The surface in question is a mostly helical patch, edged by loops, on a helix-turn-helix transcriptional regulator from Microbacterium. It mixes small and nonpolar side chains with acidic ones, and the binder is a nanobody.

Target sequence: MTDGTAQIADKTRGVAAEKRLSQETIAATLGISRQAVNARFTGKVPFTAPEILTLAEATDLPVSRFFPERAS

Starting nanobody: DVQLVESGGGLVQAGGSLRVSCAASGRTDDIKVMGWFRQAPGKEREFVAAIRWRSGTTYYADSVKGRFTISRDSAKNTVYLQMNSLKPEDTAVYYCAANDSPIVLVPSDESPYDYWGQGTQVTVSS

Co-folded model of the target and the binder:
Amino acid sequence: MTDGTAQIADKTRGVAAEKRLSQETIAATLGISRQAVNARFTGKVPFTAPEILTLAEATDLPVSRFFPERAS
Amino acid sequence: DVQLVESGGGLVQAGGSLRVSCAASGRTDDIKVMGWFRQAPGKEREFVAAIRWRSGTTYYADSVKGRFTISRDSAKNTVYLQMNSLKPEDTAVYYCAANDSPIVLVPSDESPYDYWGQGTQVTVSS
């Protein structure tokens, strides 16, 4: 059973790796500190919905890329 | 193409307020970010503020944070810059800029912006 905050953090780390985005760049994109980005990536603090929308917008990706897919 | 038209510039006393506007027209459907830059005489053009169209996320240069507010009216394709507590060092030509690139990671960089207005003069007297 997987925590939804952890699942979104996993998806977002995957996007960051695919797009080669450093935590510093993501911090600048979101307007928050690098430490705050790290807390989100580790699942200690959930991403807010506006933060996910900003990341999707900034990378030209659908919002769904940041959410777990349904099991089929 | 996209046309940007600034308005609202003028002369104001130090400590005063002024609001500048930028209306976008033309092929605006793909605009992702709009922003303001400024250039003082003899200086390089510098970032002031930007706003992401879809999310509404705002970005400010440290020199204006707390004094300037960027906002948008999506129905009018217009962005506003409310400038409060103005200082003589804010004197510059203020340029509106827009970016229709699919990926815009850091809106404070000039290189992502494809469209620029002609500028509006803001003068702050001491």

All structures and outcomes here are computed predictions, not laboratory measurements. Numbering is sequential along each chain, with no antibody scheme. Edits always name binder residues, and target residues are marked as such. Each trial is compared with the reference, the best design so far. At first this is the starting nanobody, which has no reliable pose.

## Trial 1: T57S+V104L

T57S removes a methyl group in CDR2, and V104L lengthens a CDR3 side chain. Neither old residue has known contacts. For this binder, the pair is predicted to hinder binding. No reliable pose emerges to explain why.

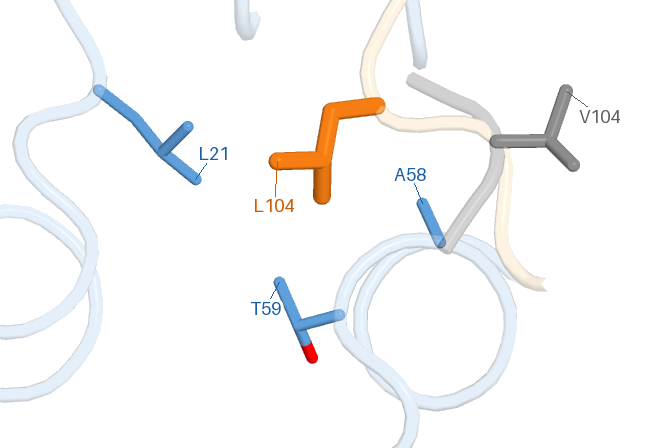
V104L near target L21, A58 and T59, with the old side chain gray, the new one orange and target residues blue. Throughout, dashed lines are the polar contacts of just the one model drawn; the text counts only contacts that most of the models share.

## Trial 2: T57S

The same threonine, with no known partner, becomes serine on its own. In the model, T57S renders the binder less sticky toward the target. The pose stays uncertain, but this edit evidently carries a cost without V104L.

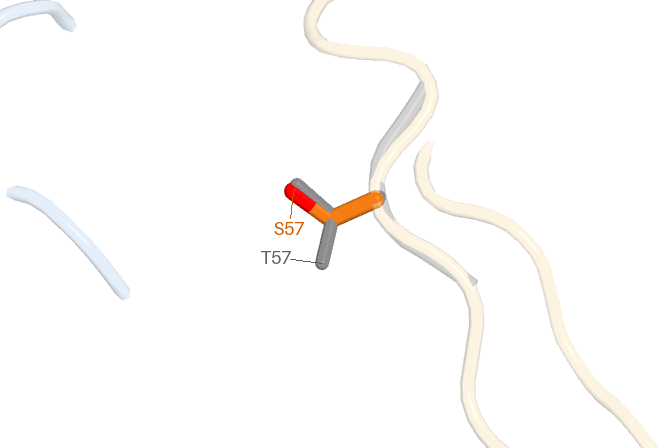
T57S, with the old binder laid onto the new pose and no target residue close enough to draw.

## Trial 3: R54M+V104Y

R54M removes a positive charge from CDR2, while V104Y puts an aromatic ring in CDR3. Neither site has established contacts. The pair is predicted to be detrimental to binding. Without a settled pose, neither edit can be singled out.

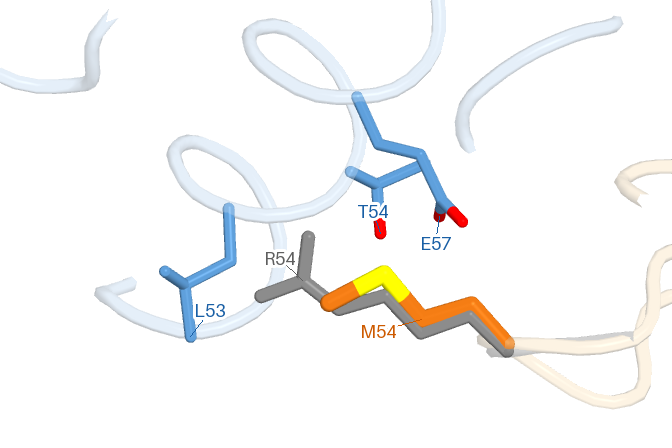
R54M near target L53, T54 and E57, with the old binder laid onto the new pose.

## Trial 4: R52S

A long, charged CDR2 residue with no assigned partner becomes a small, polar one. R52S is expected to hinder binding. The arginine's reach or charge may matter, though no dependable pose shows how.

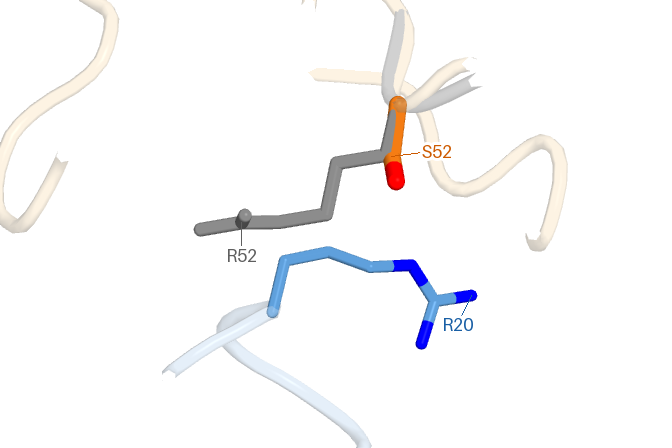
R52S near target R20, with the old binder laid onto the new pose.

## Trial 5: R52H+V104I

R52 becomes a shorter, mostly neutral histidine, and V104 gains a carbon. Their original contacts are unknown. The modelled binder becomes less sticky. Its placement remains unresolved, leaving the cause open.

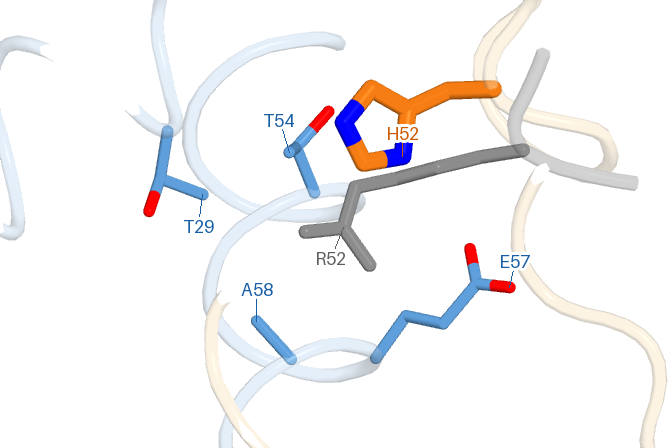
R52H near target T29, T54, E57 and A58.

## Trial 6: Y59P+V104T

Y59P trades a CDR2 aromatic ring for proline, and V104T adds polarity in CDR3. Neither old residue has a defined partner. The pair is predicted to be detrimental, again without a reliable pose. Proline might strain the backbone, but its effect is not isolated.

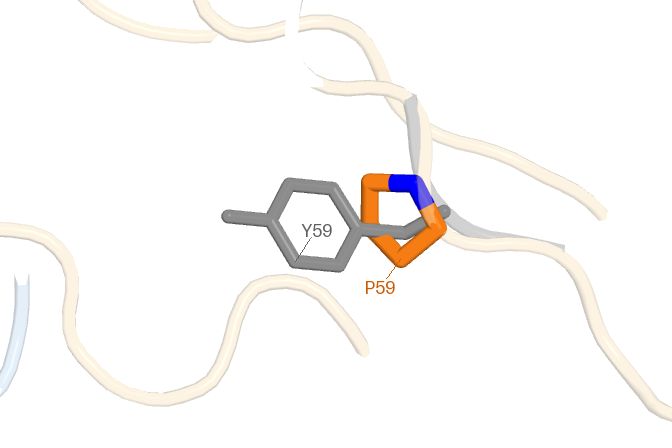
Y59P, with the old binder laid onto the new pose and no target residue close enough to draw.

## Trial 7: L105K

A CDR3 leucine with no established contacts becomes a charged lysine. L105K is predicted to hinder binding. The pose is still uncertain, so a preference for nonpolar character here is only a guess.

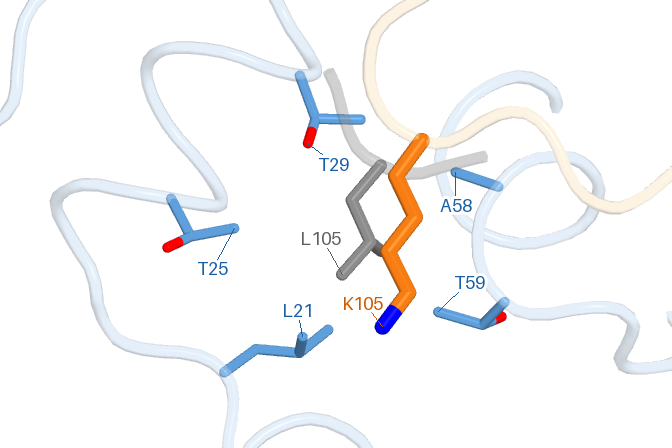
L105K near target L21, T25, T29, A58 and T59.

## Trial 8: S55I

A small CDR2 serine, also without known contacts, becomes a branched, nonpolar isoleucine. In the model, S55I renders the binder far stickier, and this design becomes the reference.

A credible pose now appears, with I55 resting against target T54 and E57. Threonine's methyl group and glutamate's carbon stem offer nonpolar surface, which isoleucine probably covers better than serine can.

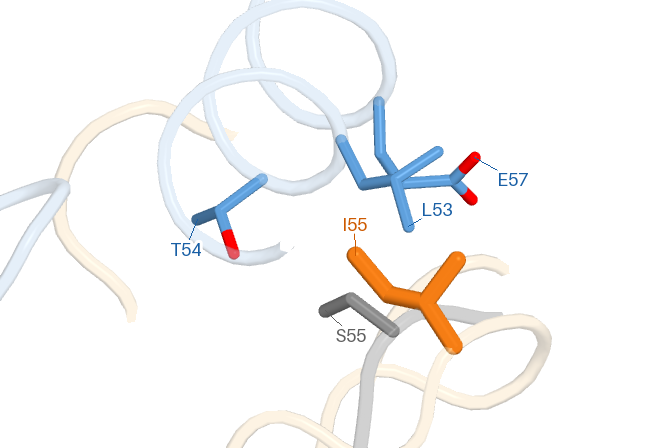
S55I near target L53, T54 and E57.

## Trial 9: V106L

V106 in CDR3 sits against target A28, and the edit lengthens it. Applied to this binder, V106L is predicted to be detrimental. Leucine meets the same alanine and gains no partner. The contacts do not explain the loss, though compact valine may simply fit better.

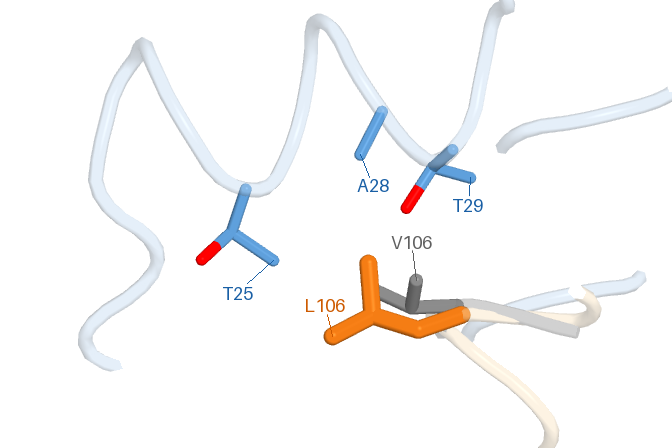
V106L near target T25, A28 and T29.

## Trial 10: D29S+P112T

D29S removes a negative charge from CDR1, and P112T loosens the CDR3 backbone. Neither old residue touches the target consistently. The pair is predicted to help binding and joins S55I in the reference.

The new residues make no lasting target contact either. Any benefit is presumably indirect, through charge or loop shape, and cannot be assigned to one edit.

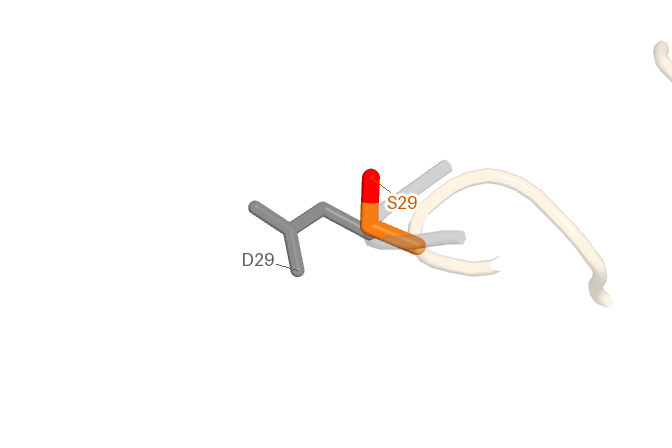
D29S, with no target residue close enough to draw.

## Trial 11: N99D+V106L

Both edits lie in CDR3, where N99 has no regular target contact and V106 leans on target A28. The modelled binder is about as sticky as before, so the reference stays.

D99 finds no steady partner, and L106 only grazes target T25 and A28. Elsewhere, binder T57 gains packing against target T54, and binder Y59 against target G31. N99D may offset the cost of leucine, although the reference has also changed since trial 9.

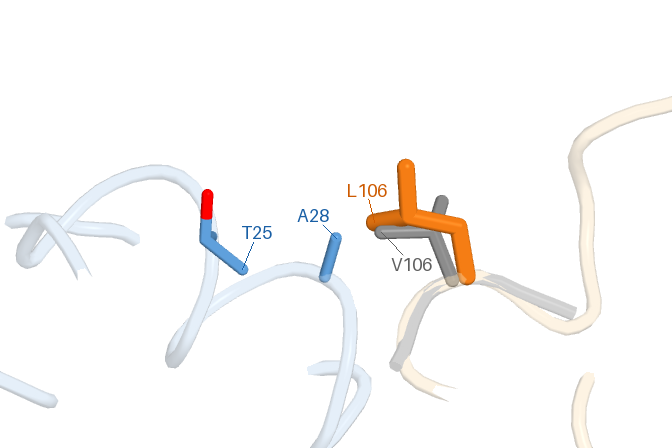
V106L near target T25 and A28.

## Trial 12: R52T+I55V

Both edits shorten CDR2 side chains. R52 lies against target A58, while I55 covers target L53, T54 and E57. The pair is predicted to be strongly detrimental.

T52 hydrogen-bonds to target E57 in place of the old contact. V55 keeps target L53 and E57, adding a backbone hydrogen bond to the latter, but loses target T54, against which binder T57 now packs. Binder R54 exchanges its salt bridge with target E57 for a backbone hydrogen bond. The new bonds apparently do not repay the lost packing and charge pairing.

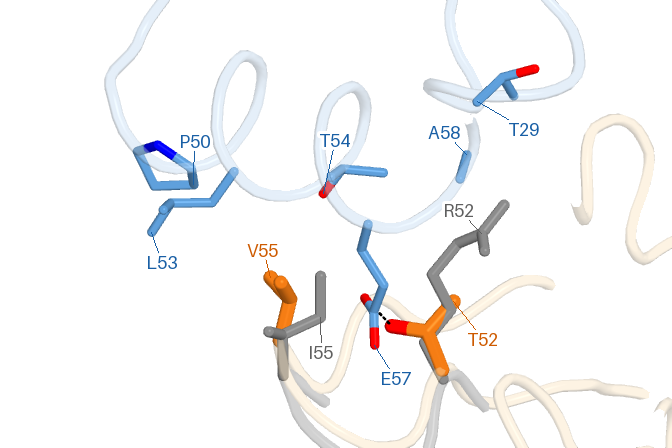
R52T+I55V near target L53, T54, E57 and A58.

## Trial 13: I55R+T57I

I55R puts a charge on the residue covering target L53, T54 and E57. T57I removes the hydroxyl that hydrogen-bonds to target T54. Together they are expected to hinder binding greatly.

R55 touches target L53 and forms a salt bridge with target E57, while I57 merely packs against target T54. Binder R52 gains contact with target E57, but binder R54 loses both its packing and its salt bridge there. The new arginine seems to displace an existing partner, and a hydrogen bond is lost as well.

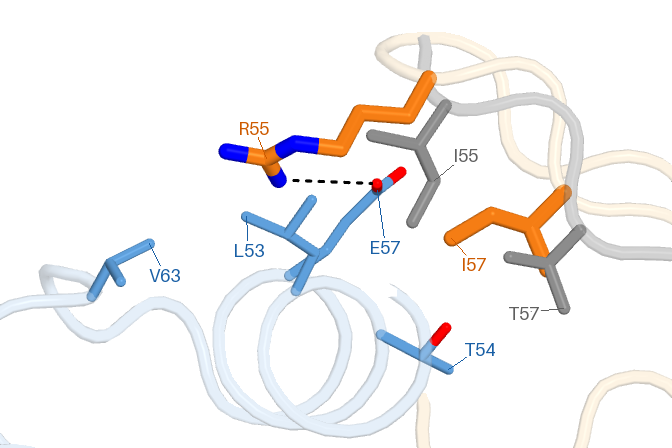
I55R+T57I near target L53, T54, E57 and V63.

## Trial 14: T57D+L105I

T57, hydrogen-bonded to target T54, becomes acidic. L105 becomes its isomer, isoleucine; the leucine nestles against target L21, T25 and A58 and makes a backbone hydrogen bond to target T29. The modelled binder is far less sticky.

D57 keeps the hydrogen bond, but I105 only brushes target T29 and A58. Binder I103 loses its packing on target T59, and binder V104 its backbone bond to target A58. Branching closer to the backbone may unseat this stretch of CDR3, although the added negative charge could also contribute.

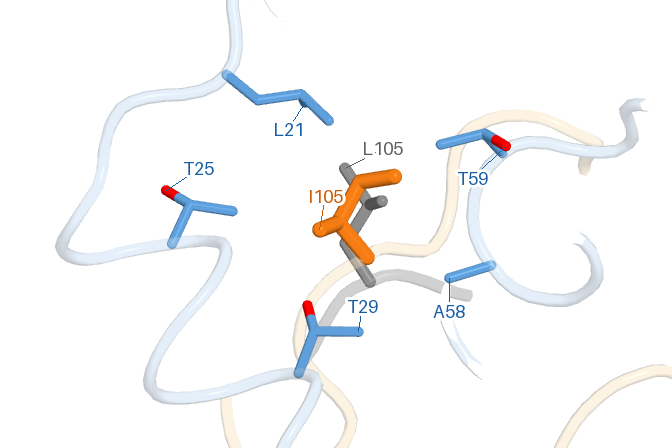
L105I near target L21, T25, T29, A58 and T59.

## Trial 15: V104A+L105S

Two CDR3 neighbours shrink. V104 bonds backbone to backbone with target A58, and L105 contacts target L21, T25, T29 and A58. The pair is predicted to be severely detrimental, and the pose is no longer reliable. Alanine can still make backbone bonds, so lost nonpolar bulk is a plausible cause, though the edits are not separated.

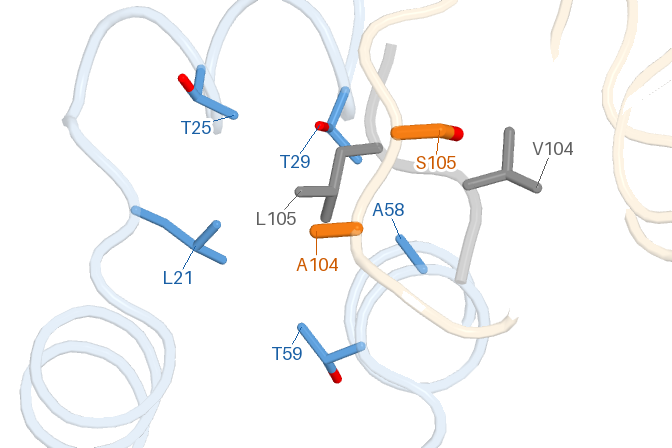
V104A+L105S near target L21, T25, T29, A58 and T59.

## Trial 16: N99D+D114S

These edits add a negative charge at one CDR3 position and remove one at another. Neither old residue holds a steady target contact. The pair is predicted to help binding, and both edits enter the reference.

D99 and S114 also lack steady partners on the target, so contacts do not explain the gain. Relocating the charge may favor a suitable loop shape.

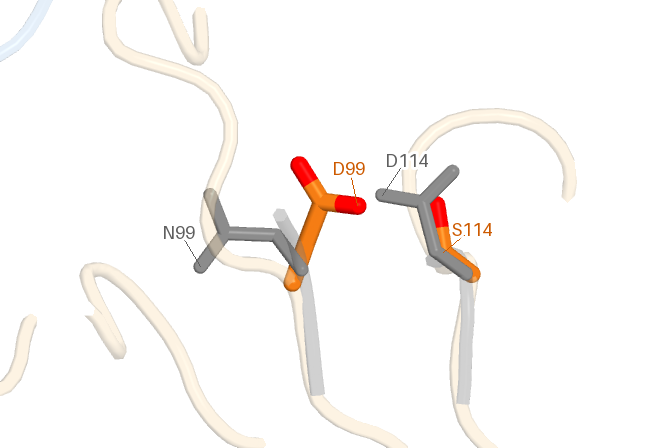
N99D+D114S, with no target residue close enough to draw.

## Trial 17: P102W

P102 in CDR3 rests against target D60 and becomes a bulky tryptophan. In the model, P102W renders the binder much less sticky. Tryptophan touches the same aspartate and gains no other partner. The loop may need proline's rigidity, or may lack room for the large ring.

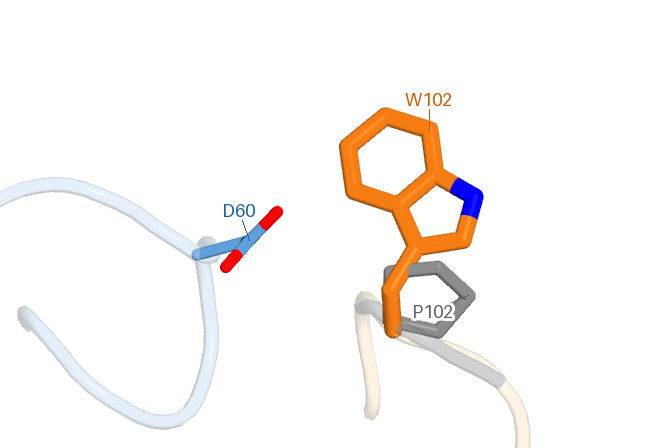
P102W near target D60.

## Trial 18: L105N

L105 packs against target L21 and T25, with a backbone hydrogen bond to target T29. Asparagine is similar in size and branching, but polar. L105N is predicted to be strongly detrimental, and no dependable pose remains. This single edit suggests that the site needs a nonpolar side chain, in keeping with the lysine and serine trials.

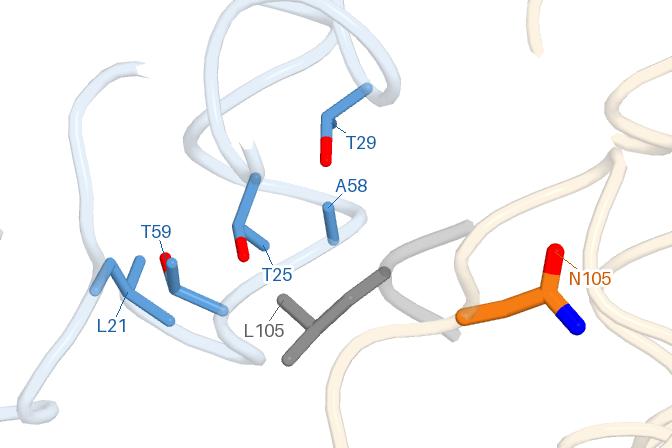
L105N near target L21, T25, T29, A58 and T59.

## What the target wants

The best design is the reference from trial 16, carrying D29S+S55I+N99D+P112T+D114S. It has a confidently modelled interface and is predicted to bind far better than the start.

Final nanobody: DVQLVESGGGLVQAGGSLRVSCAASGRTSDIKVMGWFRQAPGKEREFVAAIRWRIGTTYYADSVKGRFTISRDSAKNTVYLQMNSLKPEDTAVYYCAADDSPIVLVPSDESTYSYWGQGTQVTVSS

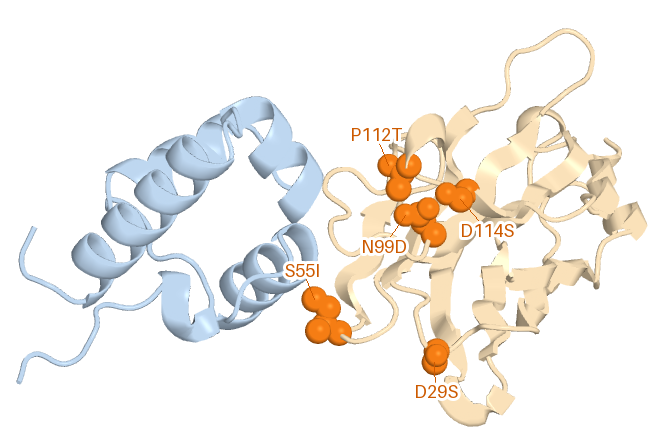
The whole final complex, with the target pale blue, the binder pale orange and side chains that differ from the start as orange spheres.

In CDR2, the predictions favor nonpolar isoleucine at binder position 55, covering target L53, T54 and E57. Around it, they favor keeping R54 for its salt bridge with target E57, R52 for its reach to target A58, and T57 for its hydrogen bond to target T54. Binder Y59 packs on target T29 and G31 and hydrogen-bonds to the backbone of the former.

In CDR3, they favor leucine at binder position 105, against target L21 and T25 with its backbone bonded to target T29. Nearby, compact P102 meets target D60, I103 meets target T59 and V106 meets target A28, while V104 pairs its backbone with that of target A58. Away from the interface, the predictions favor D29S+P112T and N99D+D114S, as pairs.

They disfavor polar or charged residues at binder position 105, extra bulk at 102, and probably extra length at 106. Shortening positions 52 and 55 together also fares poorly, as does the design in which R55 takes target E57 from binder R54. On this surface, a new polar bond is not predicted to repay the disruption of well-fitted contacts.